Q: The target is a type II toxin-antitoxin system RelE/ParE family toxin.

Target sequence: MLIHKRAYEFLKDLKSEEKQRIVDKLKQLEDFPAVRLDIVKIAGETDTFRLRIGNYRALFKVYEQEKIIVIVKIDIRKRIYQ

Starting nanobody sequence: QLQLVESGGGLVQPGGSLRLSCEASGFTFSDYMDMWYRQAPGKQRELVAFIFSDGMTNYADSVKGRFTISRDNAKNTVYLQMNSLRPEDTAIYYCAKLAGYGSSVRLYWGKGTPVTVSS

A: All structures and binding outcomes here are computed predictions, with no experiments behind them.

Q: The first candidate is M35F, in the binder's CDR1, where methionine rests against target L2. Is it worth synthesizing for tighter binding?

A: No, it is predicted to bind far worse. No reliable binding pose emerges, perhaps because the rigid ring cannot fit where flexible methionine does.

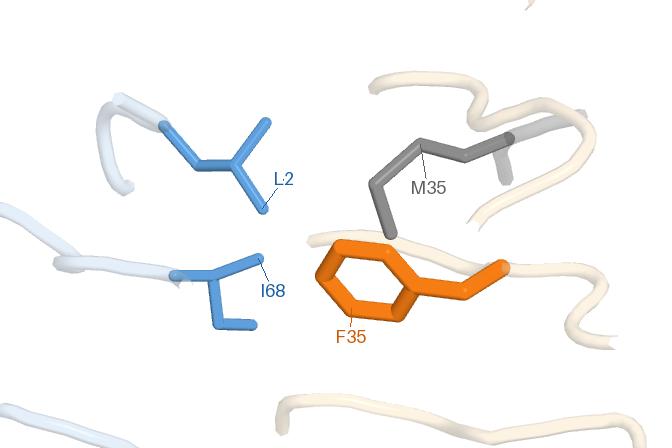
M35F beside target L2 and I68, with the old side chain gray, the new one orange and target residues blue. The close-ups each come from a single predicted structure, whose polar contacts are dashed; only those that persist from model to model count as bonds in the text.

Q: In CDR2, F52 lies against target K5 and Y8. How would you characterise F52Y?

A: Favourable: predicted binding improves, making this the running best. Tyrosine keeps both contacts and hydrogen-bonds to the backbone of target I3. That bond likely outweighs binder Y37 and L47 losing touch with target L2.

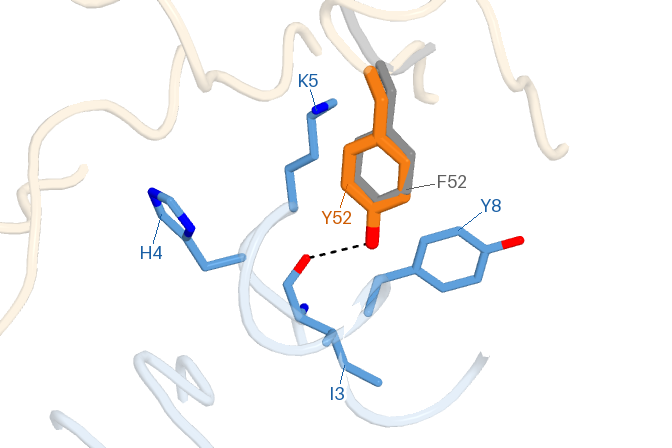
F52Y with target I3, H4, K5 and Y8.

Q: S103 in CDR3 makes a backbone hydrogen bond to target K61. Is S103M stronger or weaker?

A: Stronger in the prediction, so it joins F52Y in the running best. Methionine keeps the bond and reaches target I42, E45, L59 and Y81, probably covering a largely hydrophobic patch that serine cannot.

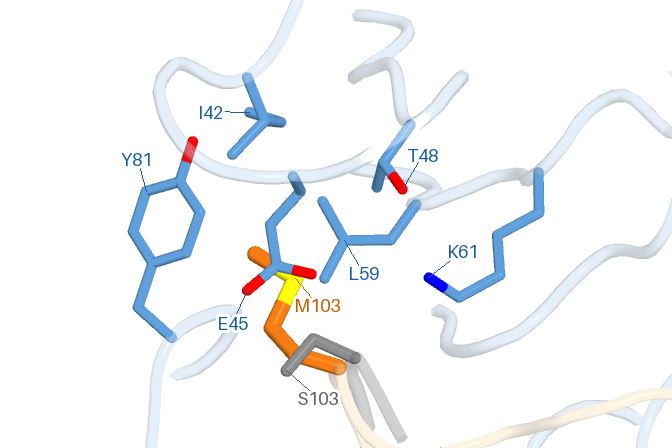
S103M among target I42, E45, T48, L59, K61 and Y81.

Q: M103D puts aspartate at that same patch. Is it a stronger binder than the running best?

A: No, it is modelled as weaker. Aspartate touches target L59 and forms a salt bridge with K73, but gives up methionine's other contacts. Binder D31 also loses its salt bridge to target R6. The new charge pair seems a poor trade for nonpolar packing.

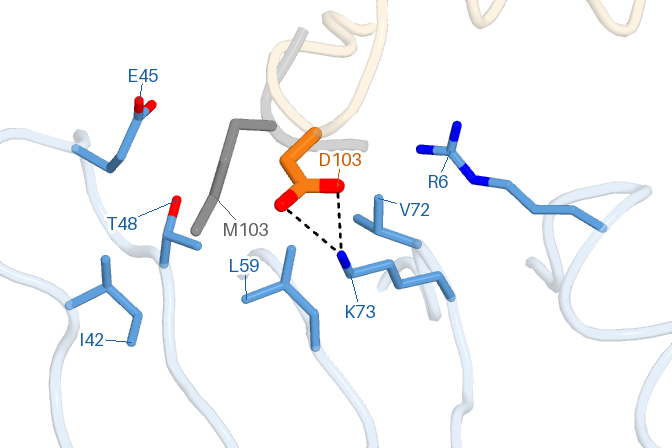
M103D with target residues including I42, L59 and K73.

Q: Y101 in CDR3 leans on target R6. Is Y101W worth making?

A: Probably not; predicted binding looks unchanged, and tyrosine stays. Tryptophan meets the same arginine, so the larger ring apparently adds nothing.

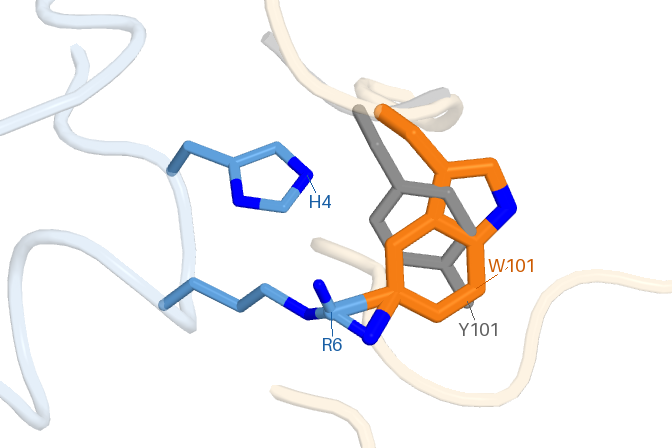
Y101W near target H4 and R6.

Q: Binder Y52 bonds to the target's I3 backbone and touches K5 and Y8. What is the effect of Y52W?

A: Very unfavourable: computed binding suffers badly. The complex has no dependable arrangement, possibly because tryptophan is too bulky and lacks the hydroxyl.

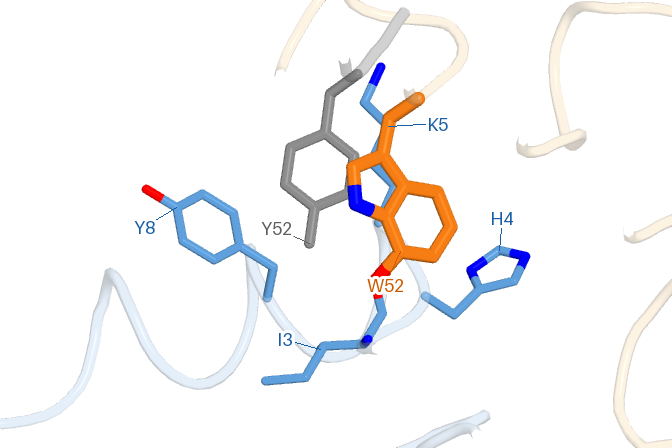
Y52W alongside target I3, H4, K5 and Y8.

Q: Y52D replaces the same tyrosine with a small acid. Stronger or weaker?

A: Much weaker, by prediction. Its placement is too uncertain to read contacts from, but aspartate presumably can neither replace the ring's packing nor reach target I3.

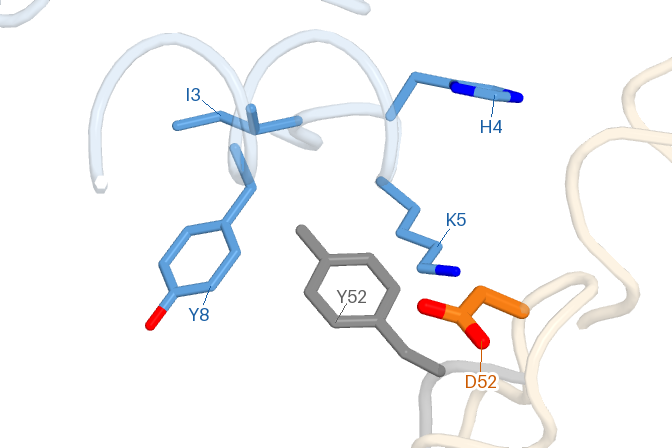
Y52D with target I3, H4, K5 and Y8.

Q: M56 in CDR2 sits against target Y8. Does M56Y beat the running best?

A: No, it is predicted to be equivalent, so methionine remains. Tyrosine only grazes target Y8, suggesting that close packing here matters little.

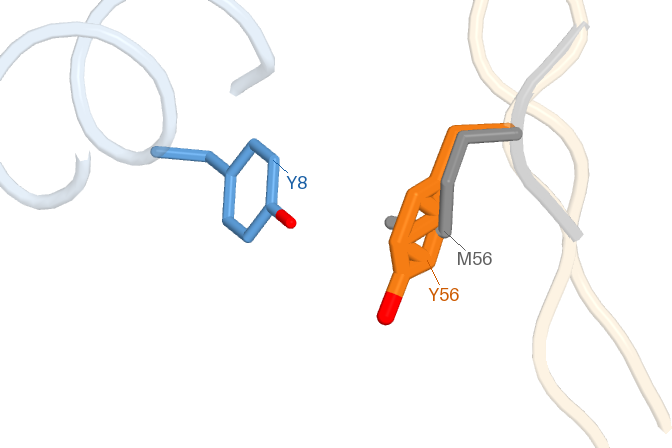
M56Y next to target Y8.

Q: Y52N puts a neutral amide where tyrosine meets target I3, K5 and Y8. Is it worth synthesizing?

A: No, it is expected to bind far worse. It finds no convincing pose, which suggests that losing the ring is costly even without aspartate's charge.

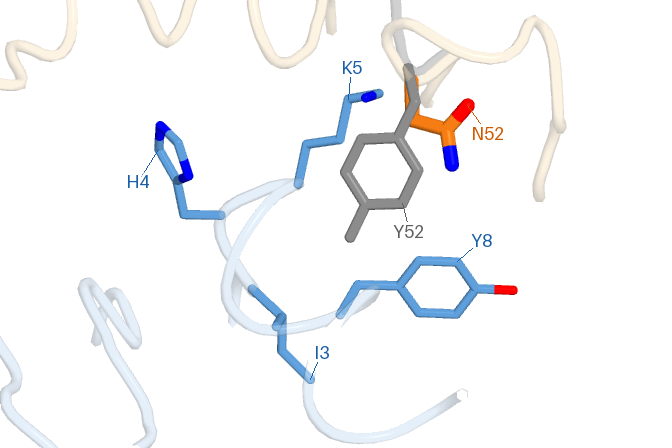
Y52N laid onto the earlier design's pose, with target I3, H4, K5 and Y8.

Q: R106 in CDR3 lies near target K61, another positive charge. How would you describe the effect of R106N?

A: Unfavourable: modelled binding suffers. Asparagine removes the like-charge pairing and just brushes target Y63, so the contacts do not explain the decline.

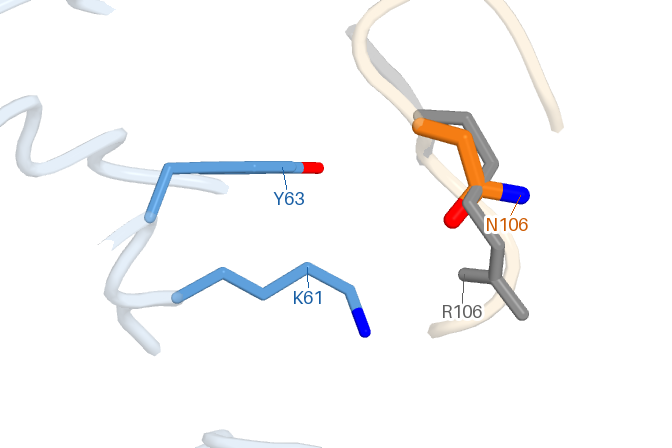
R106N near target K61 and Y63.

Q: D54 in CDR2 touches target K5 and sits close to the similarly charged E9. Which word fits D54N, stronger or weaker?

A: Weaker, by a large predicted margin. Asparagine still touches target K5, while binder M103 loses its backbone bond to target K61. The negative charge may suit the target's basic K5 and R6, despite E9.

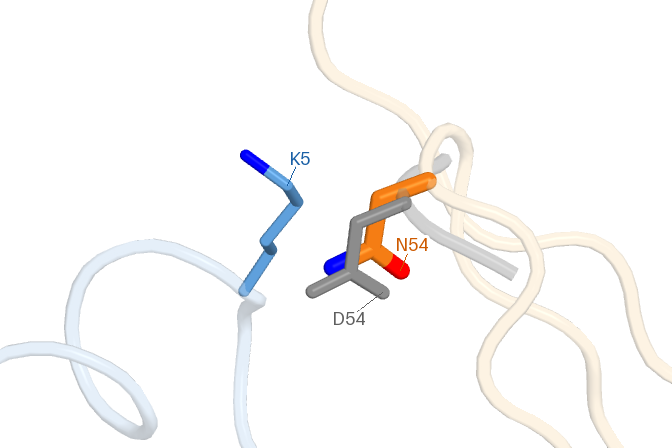
D54N beside target K5.

Q: L98 in CDR3 nestles against target H4 and V70. Is L98S stronger than the running best?

A: No, it is computed to be weaker. Serine hydrogen-bonds to target H4 but loses V70, and binder M33 parts from target L2. The bond probably cannot repay the lost hydrophobic contact.

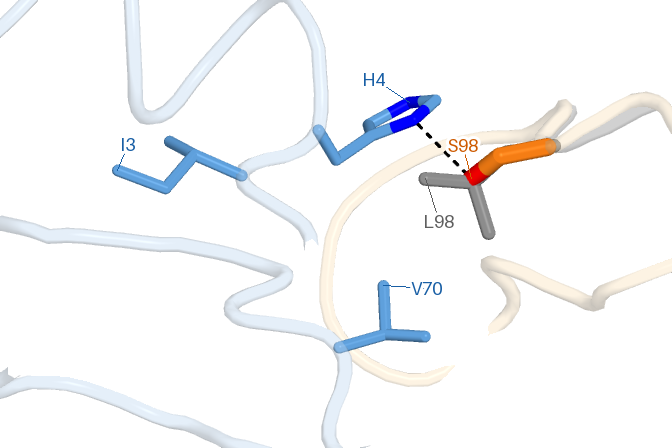
L98S with target I3, H4 and V70.

Q: L98R instead brings a long, charged side chain to that spot by target H4 and V70. Is it worth making?

A: No, predicted binding is far worse. No trustworthy pose results; together with serine, this suggests that the site prefers a medium-sized nonpolar residue.

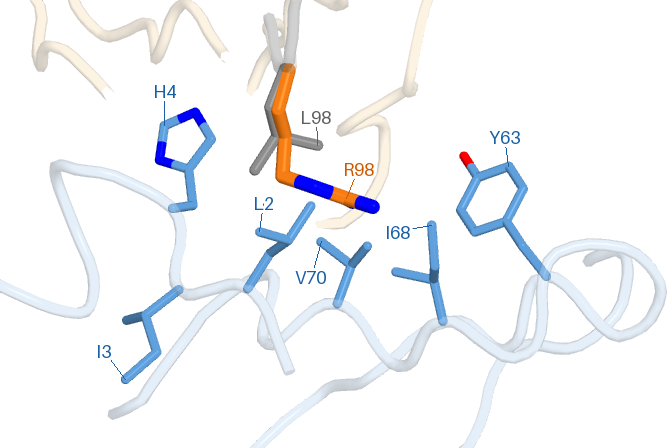
L98R laid onto the earlier design's pose, with target residues including H4, I68 and V70.

Q: L107 in CDR3 contacts target L2, Y63 and I68, with a backbone hydrogen bond to Y63. What does L107I do to binding?

A: It is unfavourable: predicted binding drops. Isoleucine gains target V70 but loses L2 and the bond, and binder M103 slips off target I42. Branching nearer the backbone may shift the loop.

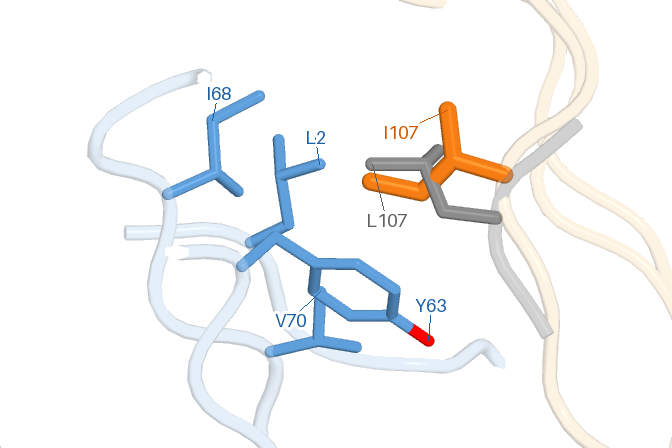
L107I among target L2, Y63, I68 and V70.

Q: D54T swaps the aspartate by target K5 and E9 for threonine. Stronger or weaker?

A: Far weaker, as modelled. Like asparagine, threonine keeps the contact with target K5 but has no charge, which supports the idea that the charge matters.

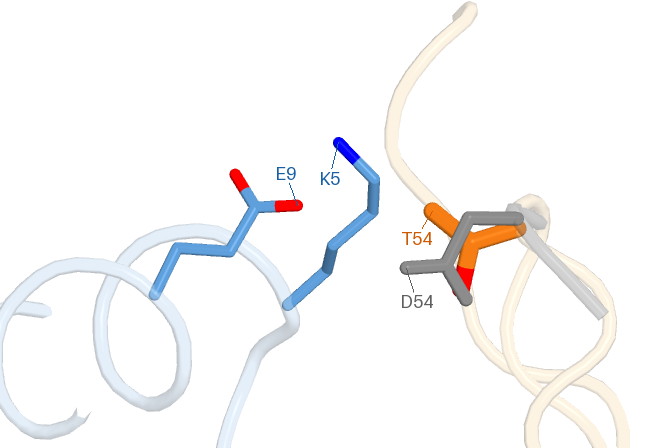
D54T near target K5 and E9.

Q: A99 in CDR3 has no consistent contact with the target. Is A99T a stronger binder than the running best?

A: Yes, it is predicted to be stronger, and the edit is carried forward. Threonine makes no lasting contact either. Binder Y52 and Y101 gain target H4, and binder L47 regains target L2, while binder D31 and V105 lose target R6 and H4, respectively. The benefit may be indirect, through loop shape.

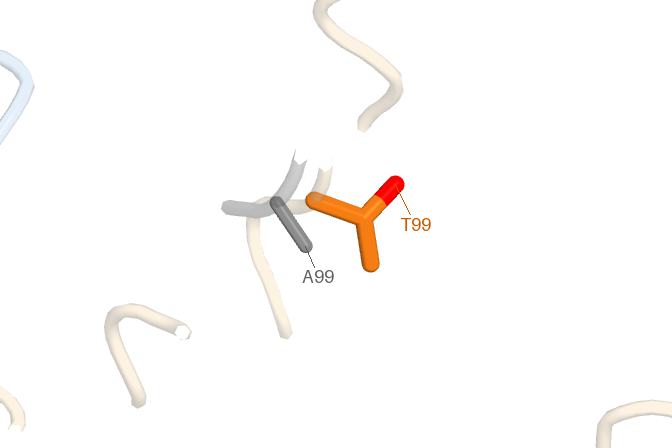
A99T, with no target residue close enough to be drawn.

Q: G102 in CDR3 hydrogen-bonds to target V72, backbone to backbone. Is G102D worth synthesizing?

A: No, it is expected to bind worse. Aspartate gains a salt bridge with target K73, but the backbone bond goes. Binder Y101 also loses target H4 and K73, and binder M103 loses target I42. Glycine probably lets the loop lie close to the target's strand.

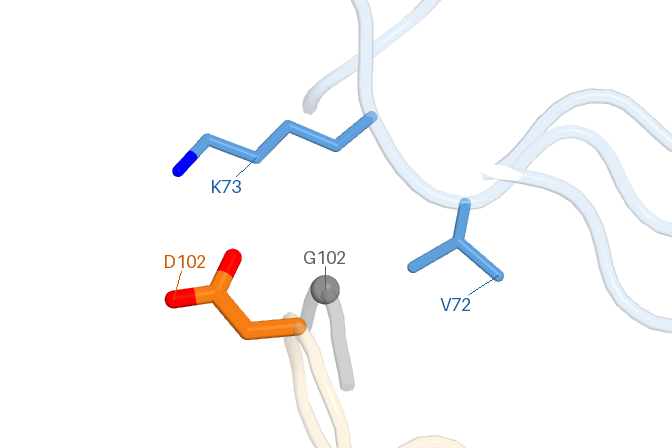
G102D beside target V72 and K73.

Q: Which candidate is best overall?

A: The one carrying F52Y, S103M and A99T. It is predicted to bind far better than the start, with a confidently modelled interface.

Final sequence: QLQLVESGGGLVQPGGSLRLSCEASGFTFSDYMDMWYRQAPGKQRELVAFIYSDGMTNYADSVKGRFTISRDNAKNTVYLQMNSLRPEDTAIYYCAKLTGYGMSVRLYWGKGTPVTVSS

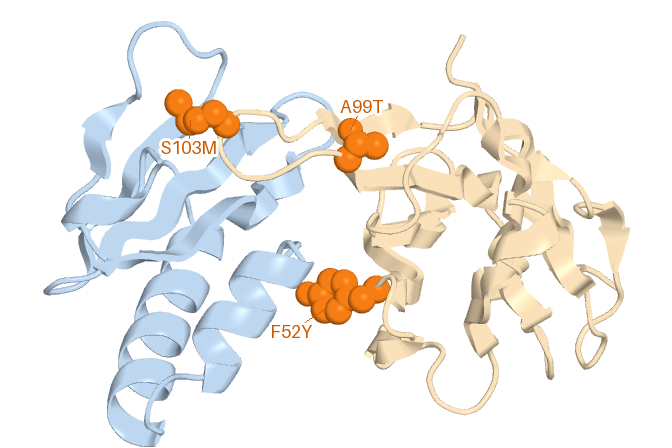
The final complex, with the target pale blue, the binder pale orange and the side chains from F52Y, A99T and S103M as orange spheres.

Q: What does this target want from a binder?

A: In CDR2, the predictions favour tyrosine at 52, whose ring meets K5 and Y8 on the target's helix while it bonds to the I3 backbone, and negatively charged aspartate at 54. They also favour fitted nonpolar side chains: methionine at 35 on target L2, leucines at 98 and 107 on target V70 and Y63, and methionine at 103 by target I42 and L59. CDR3 does best with glycine at 102 pairing with target V72 and, for less clear reasons, threonine at 99 and arginine at 106.

Larger aromatics at 56 and 101 bring no predicted gain. The predictions argue against phenylalanine at 35, a bulkier or small polar residue at 52, neutralising 54, polar or charged residues at 98, and isoleucine at 107. They also disfavour aspartate at 102 or 103, where a salt bridge to target K73 comes at the expense of packing and backbone bonds.